A site that mixes exposed backbone, hydrophobic side chains and positive charges poses a compound problem: a binder must satisfy hydrogen bonds, fit nonpolar surfaces and accommodate charge, all in one arrangement. Here the site belongs to a DUF4160 domain-containing protein from Bacteroidota, and the binder is an antibody Fv.

Target: MPTLFILFGFKFMFYSNDHTPIHIHAVRGGVSAKFNVLPDVVLVENNGMKPAELKLVESIVEENKDIIIERWNTFFNGNK

Starting design: VH: QITLKESGPTLVKPTQTLTLTCTVSGFSLTDAEVHWIRQPPGKALEWLGVIYGIGSTNYNAAFMSRLTITKDNSKNQVVLTMNNMDPVDTATYYCARESDDYVALGYWGQGTLVTVSS VL: DIQMTQSPSSLSASVGDRVTITCKASQDIYEYLAWYQQKPGKAPKLLIYDASKRHTGVPDRFSGSGYGTDFTFTISSLQPEDIATYFCQQFFGTSWTFGQGTKLEIK

A model of the two together, with the target as the first chain:
Amino acid sequence: MPTLFILFGFKFMFYSNDHTPIHIHAVRGGVSAKFNVLPDVVLVENNGMKPAELKLVESIVEENKDIIIERWNTFFNGNK
Amino acid sequence: QITLKESGPTLVKPTQTLTLTCTVSGFSLTDAEVHWIRQPPGKALEWLGVIYGIGSTNYNAAFMSRLTITKDNSKNQVVLTMNNMDPVDTATYYCARESDDYVALGYWGQGTLVTVSS
Amino acid sequence: DIQMTQSPSSLSASVGDRVTITCKASQDIYEYLAWYQQKPGKAPKLLIYDASKRHTGVPDRFSGSGYGTDFTFTISSLQPEDIATYFCQQFFGTSWTFGQGTKLEIK
Repeated sequence: MPTLFILFGFKFMFYSNDHTPIHIHAVRGGVSAKFNVLPDVVLVENNGMKPAELKLVESIVEENKDIIIERWNTFFNGNK
Repeated sequence: QITLKESGPTLVKPTQTLTLTCTVSGFSLTDAEVHWIRQPPGKALEWLGVIYGIGSTNYNAAFMSRLTITKDNSKNQVVLTMNNMDPVDTATYYCARESDDYVALGYWGQGTLVTVSS
Repeated sequence: DIQMTQSPSSLSASVGDRVTITCKASQDIYEYLAWYQQKPGKAPKLLIYDASKRHTGVPDRFSGSGYGTDFTFTISSLQPEDIATYFCQQFFGTSWTFGQGTKLEIK
């Protein structure tokens, strides 16, 4: 389950499953959230993040959308 | 047991390229991030950069023009390359890994002193 | 970059004393700060993460506090083996930065 980058104390990671829509996990300590990236960035799961943390993490996912999609395709499609 | 160990030349001439290798054990480079940090003698620690599990990197802006971090997951090696070395780059160079459950650097190599002089 | 200003640069204390070291960040870093201990000739050792949480195996006499820009590291009762240089580090920004260090000596 590789980390793409770490920002503001959160790890932004892919998990091992390869199902669409393209998604990313933000993880810190005992809290996590999952976001779908396409067609729009949408919160899908929240395990303990506060509203302010979710807003920050969502903005990071939005700002890095193109990189996340590129890395998803390389990681999952390049390793069939 | 998680270990990291730095290896490479201890003496480099000005303008030459430094290459250091961090050899890791006890974890997969796909599952963790490896950082490079240096410390000039008697001075503060300086963060140089990180290579993430996916293989992307983030560098300290002060060094990014001459710094490259790469890895070979199958060899358990992370490689620091720093171009155009200068005597001010004389330092102990460390590789480090984040702790298991949080971002702070819980695992460090012993460090290797690199001296840059004629 | 986020600058970390650490004080004092050095201090001397007696065994059993309470020791306090501070770090000030140039901007809000929330709780994203760590404290490290470095003994001469050795790599740094993580003591505190997220401003106040002790790393596994770190003795109870080491503690941290703070939020935002002002952070404090405390040794509640100084021991002889605590002679070291102590560093704070922020991990909020894209570049991580360390304080300049505090050299702690025993009287």

Binder residues are marked HC (heavy chain) or LC (light chain) and numbered sequentially along each chain; unmarked residues belong to the target. Each step modifies the template, the best design so far. All structures and binding effects are computed, and only experiments could confirm them.

Step 1 puts histidine in place of HC Glu33 and tryptophan in place of LC Asp50. The glutamate hydrogen-bonds to target Thr3, rests against Ile6 and forms a salt bridge with Lys11; the aspartate pairs with Arg28. Predicted affinity falls. No reliable pose emerges, but removing acids beside basic residues while adding bulk is a plausible cause.

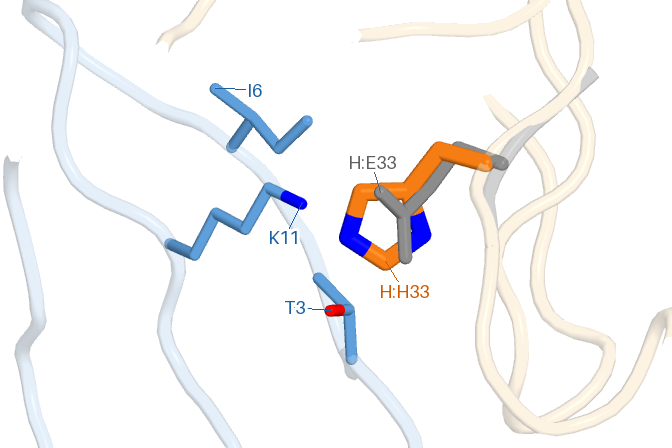
Histidine (orange) in place of HC Glu33 (gray), laid onto the template's pose beside target Thr3, Ile6 and Lys11 (blue). Throughout, dashed lines are the polar contacts of just the one model drawn; the discussion ignores those that don't recur across predictions.

Step 2 combines lysine in place of HC Glu33, the partner of Lys11, with phenylalanine in place of HC Tyr52, which lies along target residues Thr3 to Ile6. The pair is expected to hurt. The pose is uncertain; repulsion between the lysines may contribute, as may the missing hydroxyl.

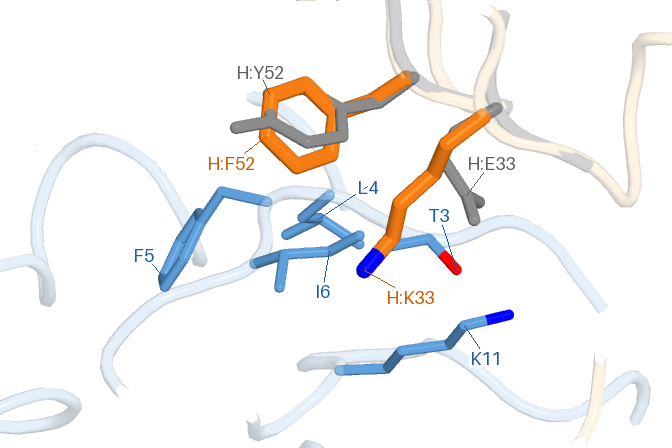
Lysine at HC 33 and phenylalanine at HC 52 on the template's pose, with target Thr3 to Ile6 and Lys11.

Step 3 tries tyrosine in place of HC Ile54. This CDR-H2 residue nestles among target Pro2, Thr3, Leu4, Phe14, Arg71 and Phe75, and its backbone hydrogen-bonds to that of Thr3. Predicted binding is weaker. The new contacts are unresolved, but a large ring with a polar tip may fit this mostly hydrophobic patch poorly.

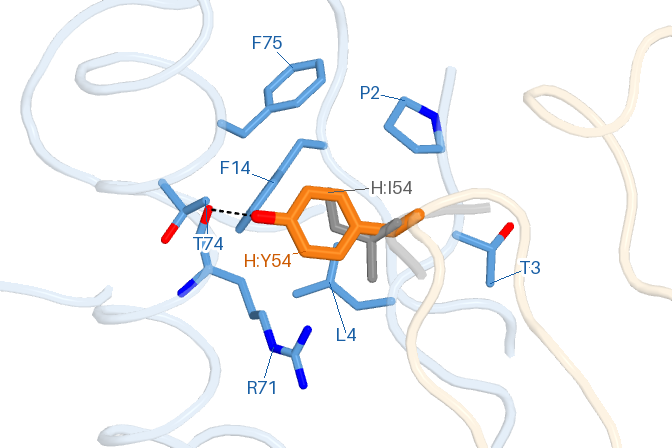
Tyrosine in place of HC Ile54, among target Pro2, Leu4, Phe14 and Phe75.

In step 4, alanine stands in place of HC Gly53, which also shares a backbone hydrogen bond with Thr3. The edit is expected to reduce affinity, and it yields no dependable structure. Where backbones approach so closely, there may be no room even for a methyl group, or the loop may need a conformation that favors glycine.

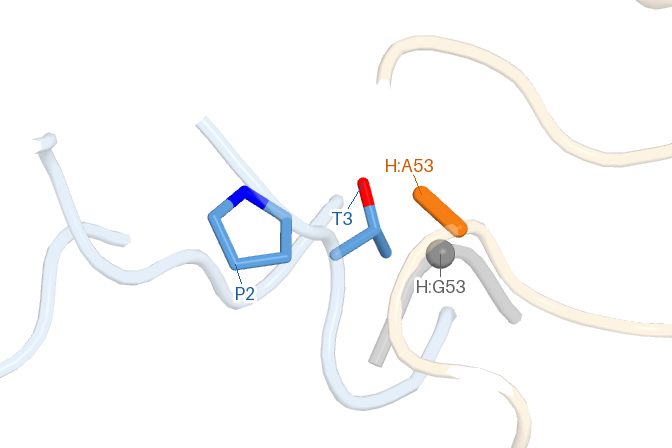
Alanine in place of HC Gly53, beside target Pro2 and Thr3.

Step 5 puts lysine in place of HC Ile54, within the patch around Leu4, Phe14 and Phe75. Predicted affinity falls. The lysine cannot be placed with confidence, but burying its charge near Arg71 would probably be costly.

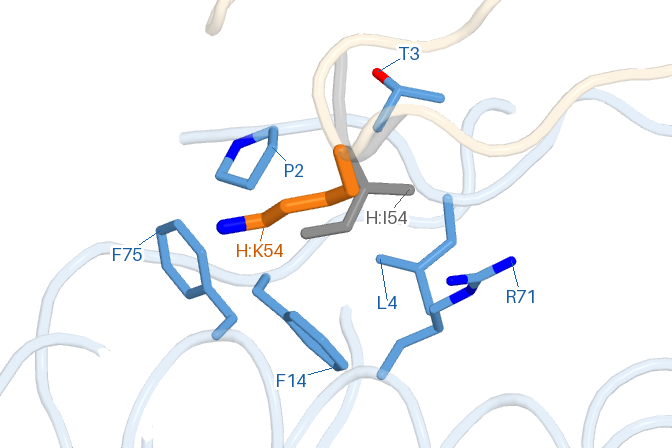
Lysine in place of HC Ile54 on the template's pose, with target Leu4, Phe14, Arg71 and Phe75.

Step 6 introduces histidine in place of HC Gly53, next to Thr3, and isoleucine in place of HC Val103, which touches Ile6 and Gly9. Predicted binding is weaker, with no settled pose. Losing the glycine could suffice, as step 4 suggests, so the isoleucine's own effect is unknown.

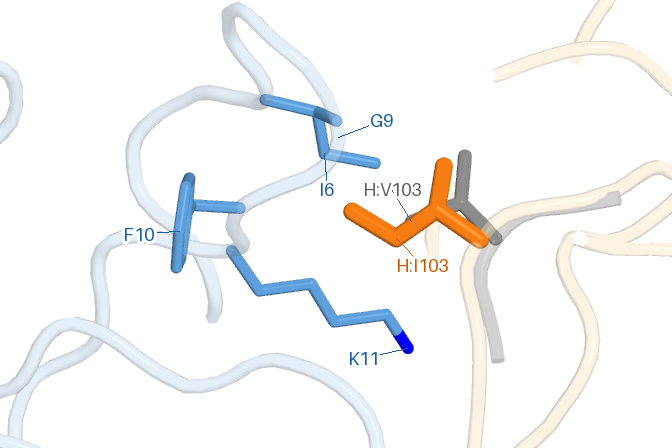
Isoleucine in place of HC Val103 on the template's pose, with target Ile6, Gly9, Phe10 and Lys11.

Step 7 puts aspartate in place of HC Ser56, which hydrogen-bonds to the Leu4 backbone, and arginine in place of LC Tyr30, which has no lasting target contact. Predicted affinity rises, and both edits enter the template. The aspartate forms a salt bridge with Arg71, the new arginine only grazes Glu53 and Leu56, and HC Val103 shifts from Gly9 to Lys11. The salt bridge seems the likelier explanation, although neither edit is tested alone.

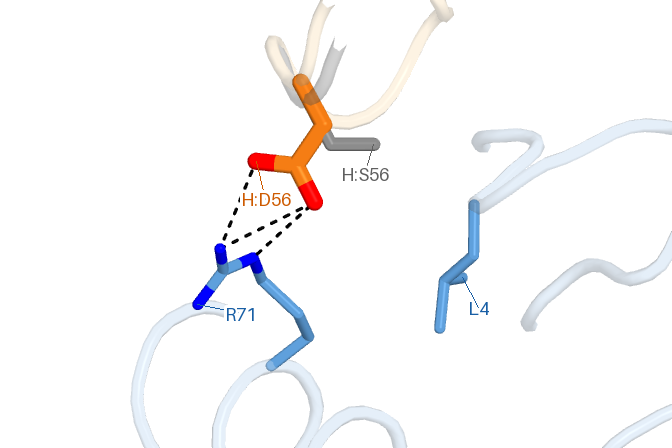
Aspartate in place of HC Ser56, with target Leu4 and Arg71.

Step 8 tests arginine in place of HC Glu33, which engages Thr3, Ile6 and Lys11. Predicted binding is probably weaker, and the template stands. The binder adopts a different pose, with the arginine pairing with Glu53 but lying against the similarly charged Lys50. Together with steps 1 and 2, this suggests that the original pose favors an acid facing Lys11.

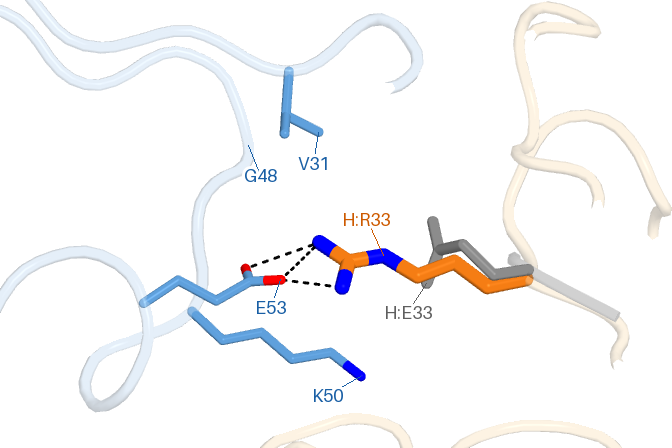
Arginine in place of HC Glu33 near target Lys50 and Glu53, with the template laid onto the variant's pose.

Step 9 pairs glutamate in place of LC Arg30, which brushes Glu53 and Leu56, with tryptophan in place of LC Phe91, which rests on Gly9. Together they are expected to reduce affinity. Without a trustworthy pose, crowding by the larger ring cannot be told apart from an effect of the charge reversal.

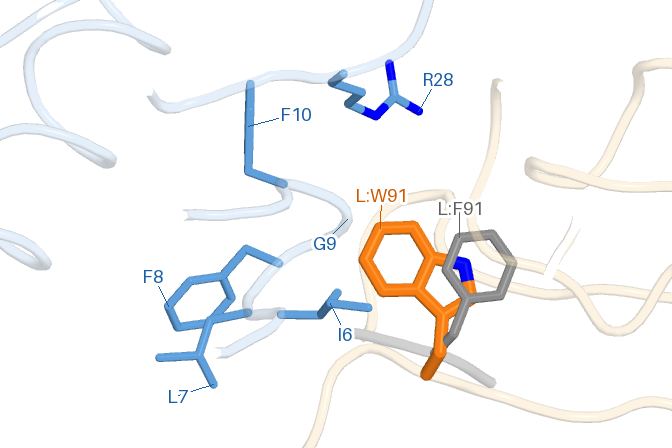
Tryptophan in place of LC Phe91 on the template's pose, with target Ile6 to Phe10 and Arg28.

Step 10 puts glutamate in place of LC Asp50, the salt-bridge partner of Arg28. Predicted affinity falls sharply. No reliable contacts are available to explain so large a loss. Since the charge is unchanged, the position may tolerate extra size poorly, which would also fit the tryptophan of step 1.

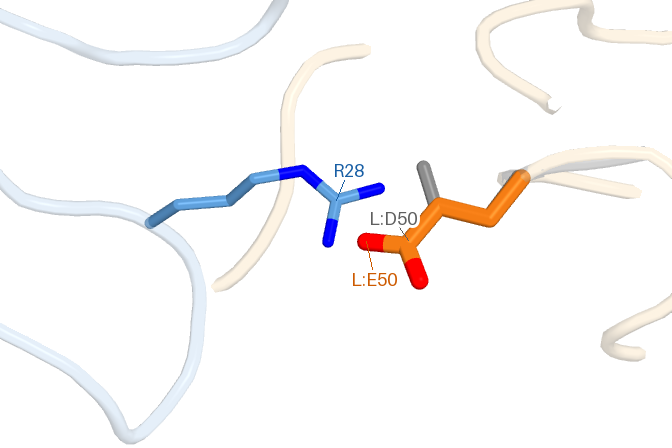
Glutamate in place of LC Asp50 on the template's pose, with target Arg28.

Step 11 puts aspartate in place of HC Glu98, a CDR-H3 residue that lies against Lys11 and pairs with its charge. This edit is expected to enhance affinity and joins the template. The salt bridge persists while the packing disappears; perhaps the shorter, less flexible side chain holds the same pairing at a lower cost.

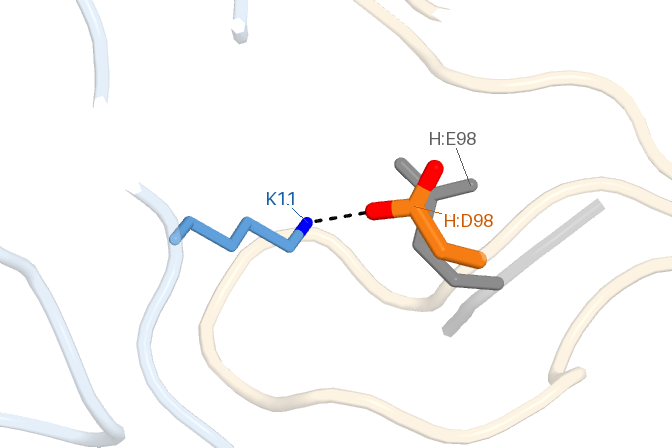
Aspartate in place of HC Glu98, with target Lys11.

Step 12 brings arginine in place of HC Tyr52, which covers Thr3 to Ile6, and histidine in place of LC Phe92, which contacts Phe8. Predicted binding is much weaker, and the pose is undetermined. Both edits set more polar groups against hydrophobic surface, so either could be responsible.

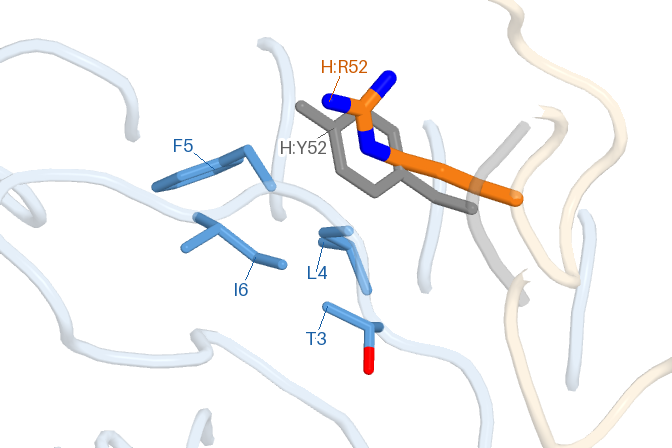
Arginine in place of HC Tyr52, along target Thr3, Leu4, Phe5 and Ile6.

Step 13 repeats tyrosine in place of HC Ile54 on the updated template, where the isoleucine retains its hydrophobic contacts and backbone bond to Thr3. The edit is expected to hurt badly. Again no firm pose results, suggesting that the intervening edits have made no room for the ring.

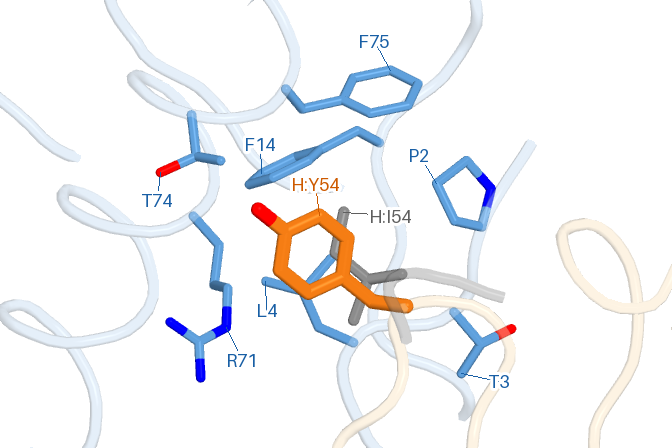
Tyrosine in place of HC Ile54, with target Thr3, Phe14, Arg71, Thr74 and Phe75.

Step 14 puts aspartate in place of LC Arg30, now without a persistent contact, and glutamine in place of LC Tyr32, which hydrogen-bonds to the Phe8 backbone and touches Phe8, Gly9 and Arg28. Predicted affinity rises greatly, and the template takes both edits. LC Asp30 forms a salt bridge with Arg28, while LC Gln32 stays against Gly9 and Arg28 but leaves Phe8. Elsewhere, LC Asp50 loses its bridge to Arg28, HC Glu33 its contact with Ile6, and HC Asp101 a backbone hydrogen bond with Gly29. Exchanging a positive charge for a negative one near Arg28 may outweigh these losses, and the slimmer glutamine may allow the pairing, but their contributions cannot be separated.

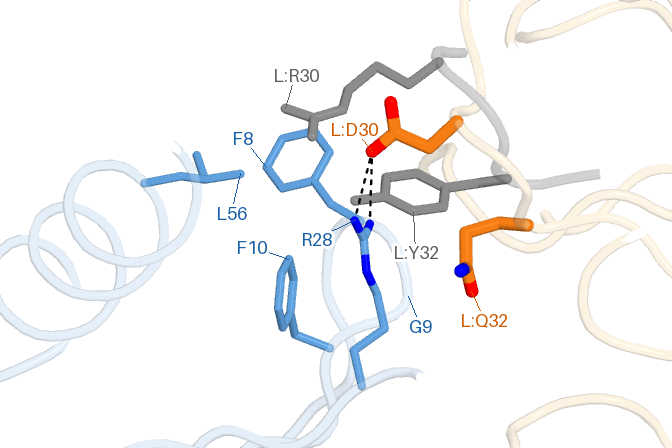
Aspartate at LC 30 and glutamine at LC 32, with target Phe8, Gly9 and Arg28.

Step 15 tries phenylalanine in place of HC Ile54, in the patch around Leu4, and leucine in place of LC Phe92, against Phe8. Predicted binding is far weaker. The leucine still meets Phe8 and the new ring reaches most of the isoleucine's partners, but the position's backbone bond to Thr3 is gone, and HC Thr30 loses contact with Pro2 and Phe75. The ring may push the binder away from the target strand, although the leucine could share the blame.

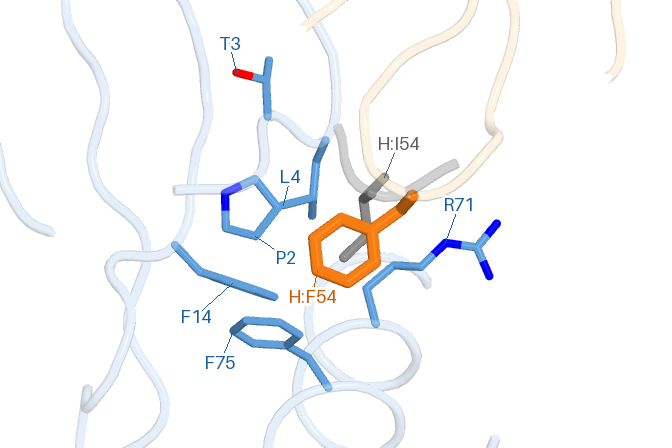
Phenylalanine in place of HC Ile54, among target Pro2, Thr3, Leu4, Phe14, Arg71 and Phe75.

The best design is the template from step 14, with predicted binding far stronger than at the start and a confidently modelled interface. It differs from the start by HC Asp56, HC Asp98, LC Asp30 and LC Gln32.

Final design: VH: QITLKESGPTLVKPTQTLTLTCTVSGFSLTDAEVHWIRQPPGKALEWLGVIYGIGDTNYNAAFMSRLTITKDNSKNQVVLTMNNMDPVDTATYYCARDSDDYVALGYWGQGTLVTVSS VL: DIQMTQSPSSLSASVGDRVTITCKASQDIDEQLAWYQQKPGKAPKLLIYDASKRHTGVPDRFSGSGYGTDFTFTISSLQPEDIATYFCQQFFGTSWTFGQGTKLEIK

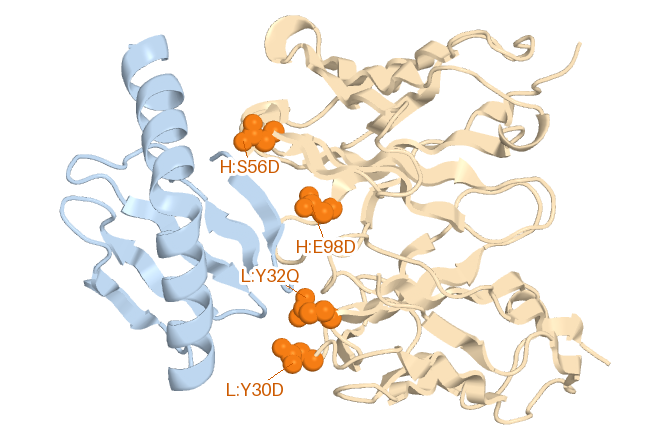
The final complex, with the target pale blue, the binder pale orange and side chains that differ from the start as orange spheres.

For this target, the predictions favor a close fit along the N-terminal strand: an aromatic ring at HC 52, glycine at HC 53 and the branched, nonpolar isoleucine at HC 54, with the latter two bonding to the Thr3 backbone. HC Val103 and LC Trp96 cover Ile6, while the phenylalanines at LC 91 and LC 92 meet Gly9 and Phe8.

Around this core, they favor acids facing the target's basic residues: HC Glu33 and HC Asp98 at Lys11, HC Asp56 at Arg71, and LC Asp30, accompanied by LC Gln32, at Arg28. Length matters as well as charge, since aspartate is preferred to glutamate at both HC 98 and LC 50. The predictions argue against a side chain at HC 53, an aromatic ring or lysine at HC 54, a positive charge at HC 33, and polar replacements for the rings at HC 52 and LC 92 together.